# Fitting a helical minibinder to a mixed aromatic and polar surface

Exposed aromatic rings favor a nonpolar cover, whereas hydroxyls and amides need new hydrogen-bond partners when water is displaced. A site on acetyl-CoA decarbonylase/synthase complex subunit epsilon 1, from Methanosarcina barkeri, posed both demands to a 67-residue minibinder. All structures and changes in binding described here were predicted by computation, and none was measured.

Target sequence: MVDTTKNTKLFTSYGVSTSRTVSPEMAAKLISKAKRPLLMVGTLTLEPEILDRVVKISKAANIPIAATGSSMASLVDKDVDAKYINAHMLGFYLTDPKWPGLDGNGNYDMVIAIGFKKYYINQVLSAAKNFSNLKTIAIERGYIQNATMSFGNLSKADYYAALDELINAL

Starting binder sequence: GNEIAEKFKKVMLAQYEVIKKENDPEKMKYFLISLEINFMVALRKGTPEERKLIIKFYKKLLKEIKQ

Co-folded model of the target and the binder:
Amino acid sequence: MVDTTKNTKLFTSYGVSTSRTVSPEMAAKLISKAKRPLLMVGTLTLEPEILDRVVKISKAANIPIAATGSSMASLVDKDVDAKYINAHMLGFYLTDPKWPGLDGNGNYDMVIAIGFKKYYINQVLSAAKNFSNLKTIAIERGYIQNATMSFGNLSKADYYAALDELINAL
Amino acid sequence: GNEIAEKFKKVMLAQYEVIKKENDPEKMKYFLISLEINFMVALRKGTPEERKLIIKFYKKLLKEIKQ
Repeated sequence: MVDTTKNTKLFTSYGVSTSRTVSPEMAAKLISKAKRPLLMVGTLTLEPEILDRVVKISKAANIPIAATGSSMASLVDKDVDAKYINAHMLGFYLTDPKWPGLDGNGNYDMVIAIGFKKYYINQVLSAAKNFSNLKTIAIERGYIQNATMSFGNLSKADYYAALDELINAL
Repeated sequence: GNEIAEKFKKVMLAQYEVIKKENDPEKMKYFLISLEINFMVALRKGTPEERKLIIKFYKKLLKEIKQ
């Protein structure tokens, strides 16, 4: 079992925010209990190792995907519920209680972020951290201080193992 | 009062002061993303009076960054 909770070294300080570290099993439990979860995916999903795991997460927990940037291209033939949205607009809409969501059924109570560069996703999530109570889980290789919860910093091998443990616990 | 406008200024200045010292164009690009999204959310949440303060600060900060 990979320990995802040890390394919270900051790659830079964009303020004083901290994210609570979570294990893969705890992340899976929290995701499974969410009423309206959303899987927010970035351009690293073009990489096969990340793409495979994004698809497995979406299918295992029946989570719709917000595909940002060029990630939509990798998902169109994967039999997953993926819709394109600009990442900046998503960061804005996630904090609006009146947003009807990607499916018209209302906003989300849990956002899971995967496949982003750490500097980018940390900044995209900052408004939700500053101005909302939205629960966000970053299941990224790096510790994301502007998420509510995050994996700690991981080696590439430990990261893939942690994602596999999360998938198996869903 | 002015809770939303004051929080917007505080969190953006705290980030900007760090980014300015680092003098890294890529990190500035990522900061601008945060600035844009926080600006839009703060405008939605703020009172009409707060929105004036938020817009004034946003424009001032963008002008400083462009220099």

Initially, the binder's first helix reached from target Asn130 and Phe131 to a loop bearing Thr12, Ser13 and Tyr14. Its second helix lay across the target's helices, meeting the rings of His88, Phe92, Tyr119, Tyr120 and Phe131 and the polar groups of Thr95, Gln123, Ser126 and Asn130. Each variant was made from the best design so far, called the parent.

## Ile19 to Leu, Val41 to Gln and Lys45 to Ile

These three mutations were expected to make little difference to binding. Leu19 still touched target Tyr14. Gln41 traded packing against target Phe92 and Ala127 for hydrogen bonds to Thr95 and the Phe131 backbone, while Ile45 lost the lysine's bond to that backbone. Gains and losses may have cancelled.

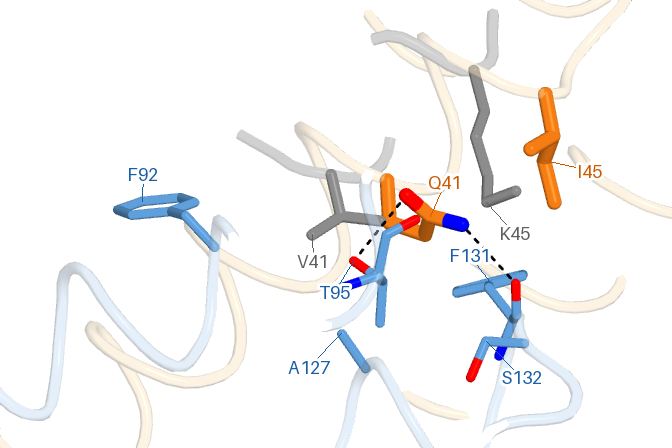
Val41 to Gln and Lys45 to Ile, with old side chains gray, new ones orange, and target residues, including Phe92, Thr95 and Phe131, blue. Throughout, dashed lines are the polar contacts of just the one model drawn; the text follows the consensus of the predictions, so the two can differ.

## Lys7 to Thr and Met40 to Val

Shortening both side chains left predicted binding about level. Thr7 gave up a hydrogen bond to the target's Asn130 backbone but stayed against Phe131, and Val40 still reached target Phe92. Neither long side chain appeared essential.

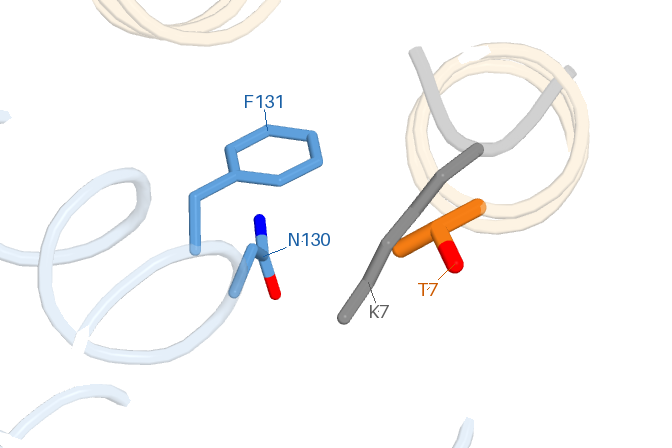
Lys7 to Thr beside target Asn130 and Phe131.

## Val11 to Asn and Glu36 to Tyr

This pair was expected to help, and the variant became the parent. Asn11 added a hydrogen bond to target Asn130, which valine had only touched. Tyr36 lost the glutamate's bond to target His88 and found no lasting partner. Either the new bond or the removal of a charge from the interface could have been responsible.

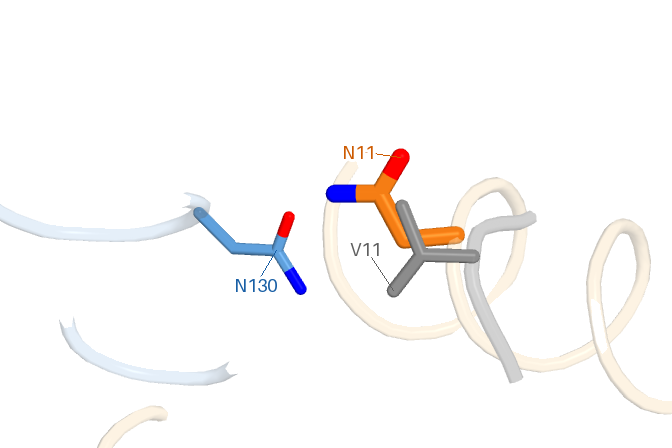
Val11 to Asn beside target Asn130.

## Asn11 to Val, Gln15 to Glu and Val18 to Ala

Expected to help slightly, these mutations were carried forward. Restoring Val11 removed the bond to target Asn130, and Glu15 bonded to target Ser126 in place of the glutamine's contacts with Tyr14 and Gln123. The Ala18 backbone gained a hydrogen bond to target Ser13, as did binder Glu22, perhaps because the smaller side chain let the loop approach.

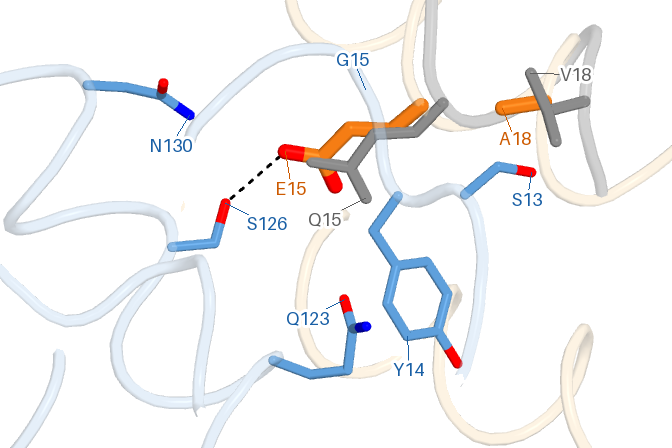
Gln15 to Glu and Val18 to Ala near target Ser13, Tyr14, Gln123 and Ser126.

## Phe31 to Ser and Arg44 to Val

Together, serine and valine were expected to hurt. Arg44 had hydrogen-bonded to target Thr95 and the Phe92 backbone and lain against Asp96, whereas valine merely touched Phe92. Ser31 met target Tyr14, where phenylalanine had only grazed Gln123. Losing the arginine's long polar reach seemed the likelier cause, although it was not tested alone.

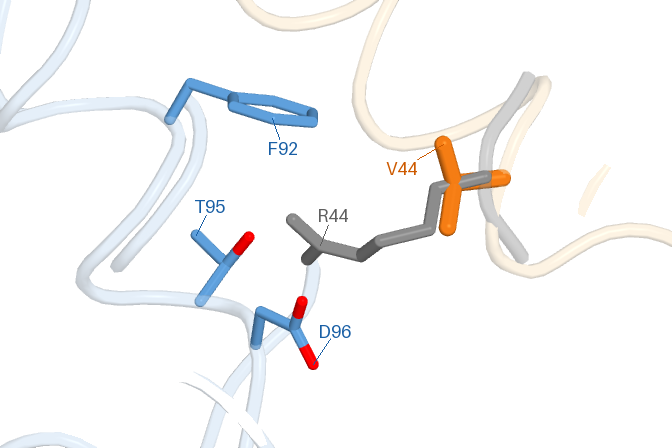
Arg44 to Val beside target Phe92, Thr95 and Asp96.

## Glu15 to Gln, Tyr30 to Asp and Asn38 to Asp

No appreciable change was predicted for this combination. Gln15 kept the bond to target Ser126 and added one to the Tyr14 backbone, while Asp30 retained target Tyr120 but lost Tyr119. Asp38 also held target Ser126, exchanging a bond to Asn130 for one to the Ala127 backbone, so the polar network apparently could rearrange.

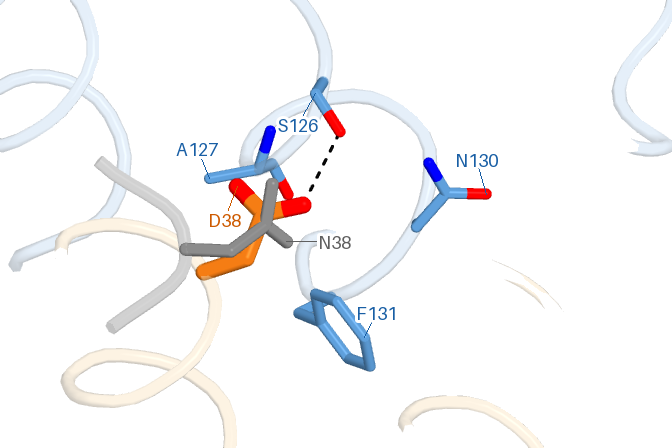
Asn38 to Asp among target Ser126, Ala127, Asn130 and Phe131.

## Lys7 to Tyr and Met12 to Asn

These mutations were expected neither to help nor to hurt. Tyr7 covered target Asn130 and Phe131 without the lysine's hydrogen bond to the backbone. Met12 had scarcely reached the target, so Asn12, with no persistent contact, probably sacrificed little.

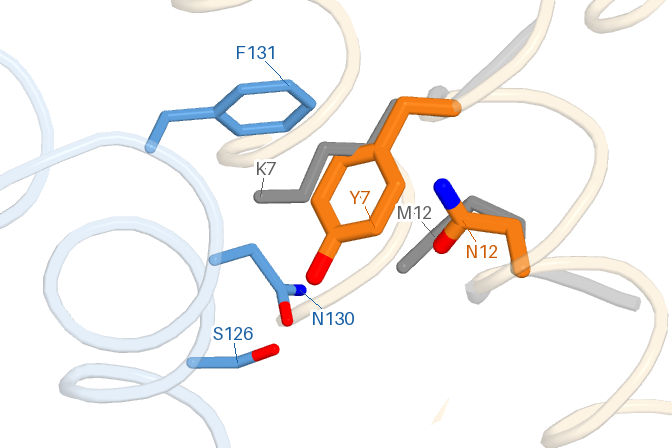
Lys7 to Tyr and Met12 to Asn near target Ser126, Asn130 and Phe131.

## Tyr30 to Val and Val41 to Ala

Making both residues smaller was expected to help, and this variant replaced the parent. Val30 kept target Tyr119 and Tyr120 and added Gln123. Ala41 retained target Thr95 and Phe131 while releasing Phe92 and Ala127. Elsewhere, binder Ile4 and Phe8 came against target Phe131, and binder Ala14 against target Gly15, though binder Glu22 lost its bonds to target Ser13. Less bulk may have let the helices settle more snugly, but neither mutation could be credited alone.

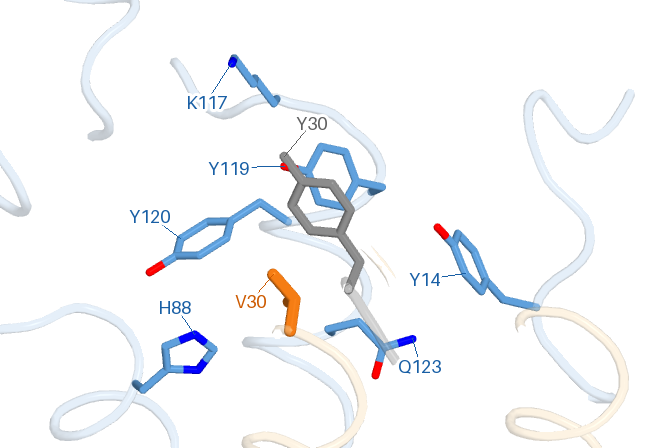
Tyr30 to Val near target Tyr119, Tyr120 and Gln123.

## Ile37 to Val and Lys60 to Glu

Predicted binding hardly moved with this pair. Val37 kept target Phe92 but no longer reached His88 or Ala127, a loss that seemed tolerable. Position 60, on the binder's third helix, stayed off the interface with either charge.

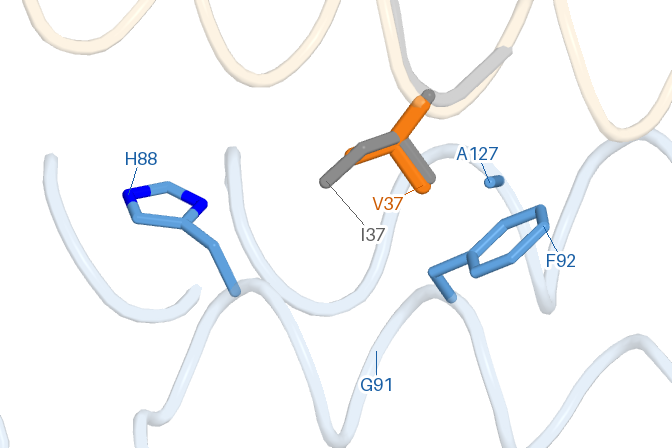
Ile37 to Val beside target His88, Phe92 and Ala127.

## Ile33 to Pro and Ile37 to Val

Pairing Val37 with Pro33 was expected to hurt. Position 33 still touched target His88, and Val37 met target Phe92 and Ala127, so the contacts explained little. Proline lacks the backbone amide hydrogen that a helix uses, and may have strained the second helix.

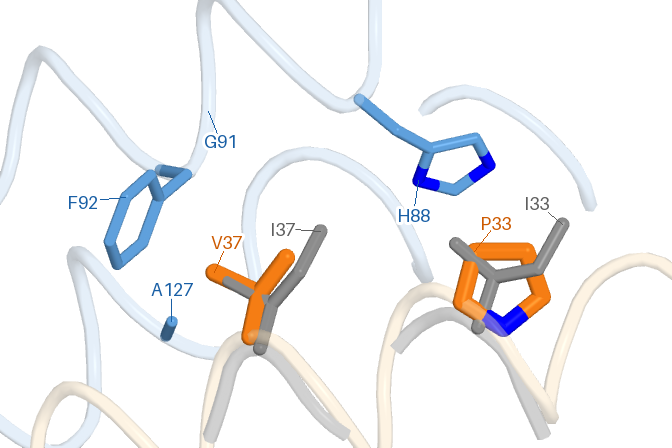
Ile33 to Pro and Ile37 to Val near target His88, Phe92 and Ala127.

## Lys7 to Asp, Val11 to Tyr and Ala18 to Ile

This triple mutation was expected to hurt severely. Asp7 lost target Asn130, keeping only Phe131. Where valine had made glancing contact, Tyr11 pressed against target Ser126 and Asn130 and bonded to Asn146. Ile18 kept the alanine's partners, but binder Ala14 and Glu22 lost their packing against the target loop. Added bulk may have displaced the first helix, although the charge reversal could also have mattered.

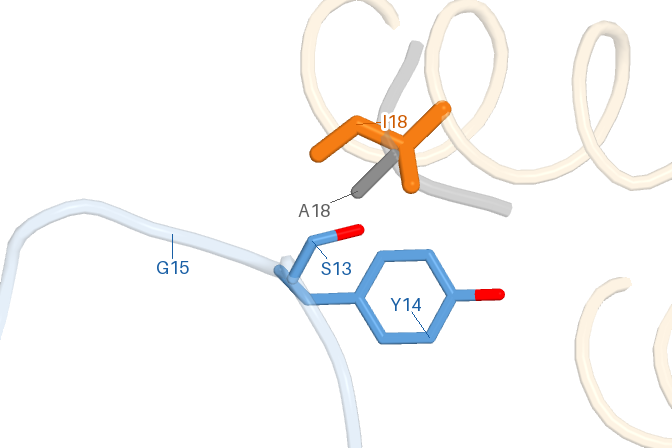
Ala18 to Ile beside target Ser13, Tyr14 and Gly15.

## Ile37 to Val and Met40 to Leu

The expected effect of these conservative mutations was negligible. Val37 lost target His88 but retained Phe92 and Ala127, and Leu40 took the methionine's place against Phe92. That ring seemed to accept several aliphatic shapes.

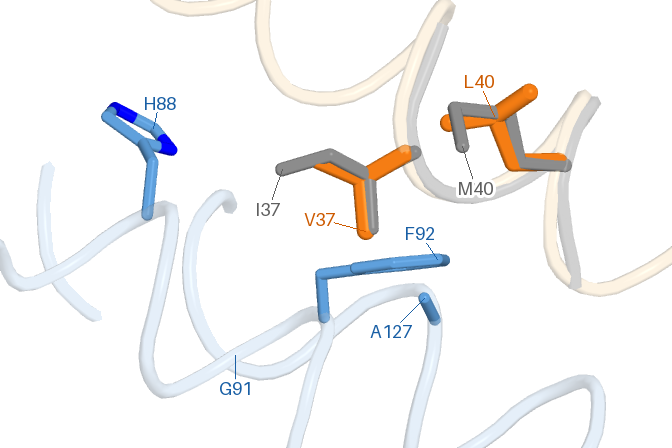
Ile37 to Val and Met40 to Leu near target His88, Phe92 and Ala127.

## Ile19 to Thr and Ile33 to Pro

Replacing these two isoleucines was expected to hurt. Thr19 exchanged packing against target Tyr14 for a hydrogen bond to Tyr119. Pro33 remained on target His88, but farther along the helix, binder Ala41 and Arg44 each lost a contact with target Thr95. A second setback with proline suggested helix distortion, without excluding a cost from Thr19.

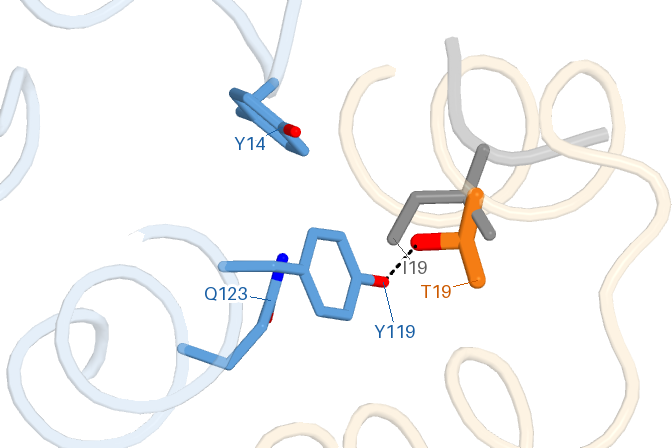
Ile19 to Thr near target Tyr14, Tyr119 and Gln123.

## Ala18 to Leu and Phe31 to Asn

With leucine and asparagine in place, predicted binding roughly matched the parent's. Leu18 shifted from target Ser13 to Thr12 while keeping Tyr14, and Asn31 bonded to target Tyr119 and Gln123. Losses along the first helix, including the contact of binder Ile19 with target Tyr14, may have offset those bonds.

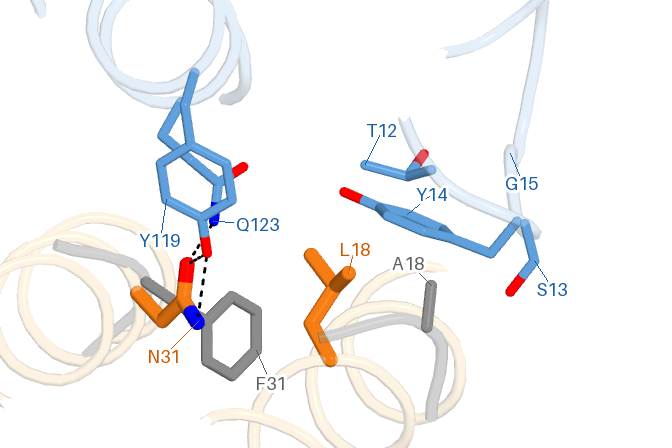
Ala18 to Leu and Phe31 to Asn near target Thr12, Tyr14, Tyr119 and Gln123.

## Lys7 to Tyr and Lys45 to Phe

Two aromatic rings in place of lysines were expected to hurt. Tyr7 still bonded to target Asn130, and both new residues touched target Phe131, but binder Ile4 lost its contact with that ring. Because Tyr7 had been tolerated in an earlier parent, as had Ile45, crowding by Phe45 or by both rings together was plausible.

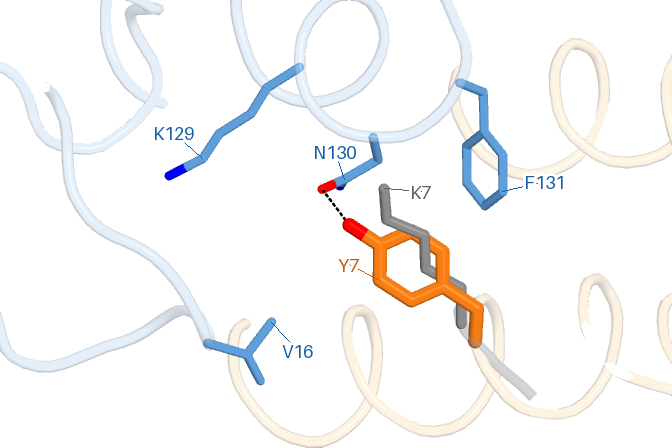
Lys7 to Tyr near target Val16, Asn130 and Phe131.

## Lys27 to Ile, Ile33 to Leu and Asn38 to Thr

In combination, these mutations were expected to hurt greatly. Ile27 and Leu33 kept their respective target partners, Tyr119 and His88. Thr38 still touched target Ala127 and Phe131 but lost the hydrogen bonds to both Ser126 and Asn130. The tolerated Asp38 had preserved the Ser126 bond, so threonine's shorter reach was a likely, though unisolated, cause.

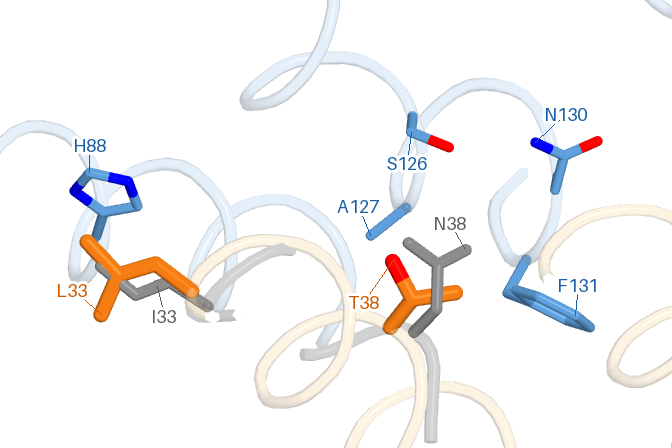
Asn38 to Thr and Ile33 to Leu near target His88, Ser126, Asn130 and Phe131.

## Ile33 to Ala and Ile37 to Val

Trimming both isoleucines was expected to leave binding much as it was. Ala33 still reached target His88, and Val37 met target Phe92 and Ala127. This variant differed from the one with Pro33 and Val37 only at position 33, which pointed to proline itself, more than the loss of isoleucine, as the earlier liability.

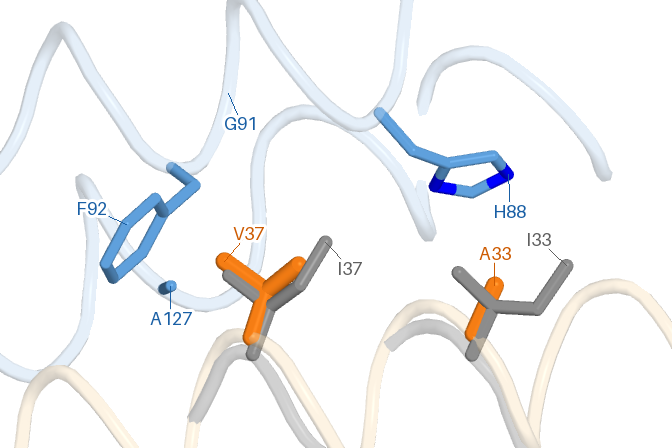
Ile33 to Ala and Ile37 to Val near target His88, Phe92 and Ala127.

## The resulting design and the target's preferences

The best design was the variant that introduced Tyr30 to Val and Val41 to Ala, having inherited Gln15 to Glu, Val18 to Ala and Glu36 to Tyr. Its predicted binding was far better than that of the starting binder, and its interface was modelled with confidence.

Final binder sequence: GNEIAEKFKKVMLAEYEAIKKENDPEKMKVFLISLYINFMAALRKGTPEERKLIIKFYKKLLKEIKQ

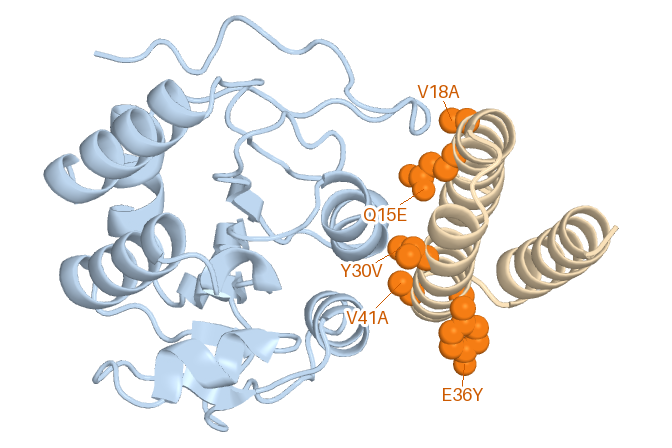
The final complex, with the target pale blue, the binder pale orange and side chains that differ from the start as orange spheres.

The predictions favored nonpolar cover for the target's rings. Binder Ile4, Phe8, Ala41 and Ala42, with Lys7 and Lys45, surrounded target Phe131. Aliphatic residues at binder positions 33, 37 and 40 covered target His88 and Phe92, with some latitude in size, and binder Ile19 met target Tyr14. Compact residues at binder positions 18, 30 and 41 accompanied the gains, although Leu18 was tolerated.

Among polar contacts, the favored designs kept binder Ser34 bonded to target Gln123, a side chain at position 38 able to bond to target Ser126, and binder Arg44 reaching target Thr95. The predictions disfavored proline at position 33, paired aromatics at 7 and 45, and the combinations containing Thr38, Val44, or Asp7 with bulky residues at 11 and 18. Extra hydrogen bonds did not reliably improve predicted binding; the preference appeared to be for intact, closely seated helices that preserved these polar anchors.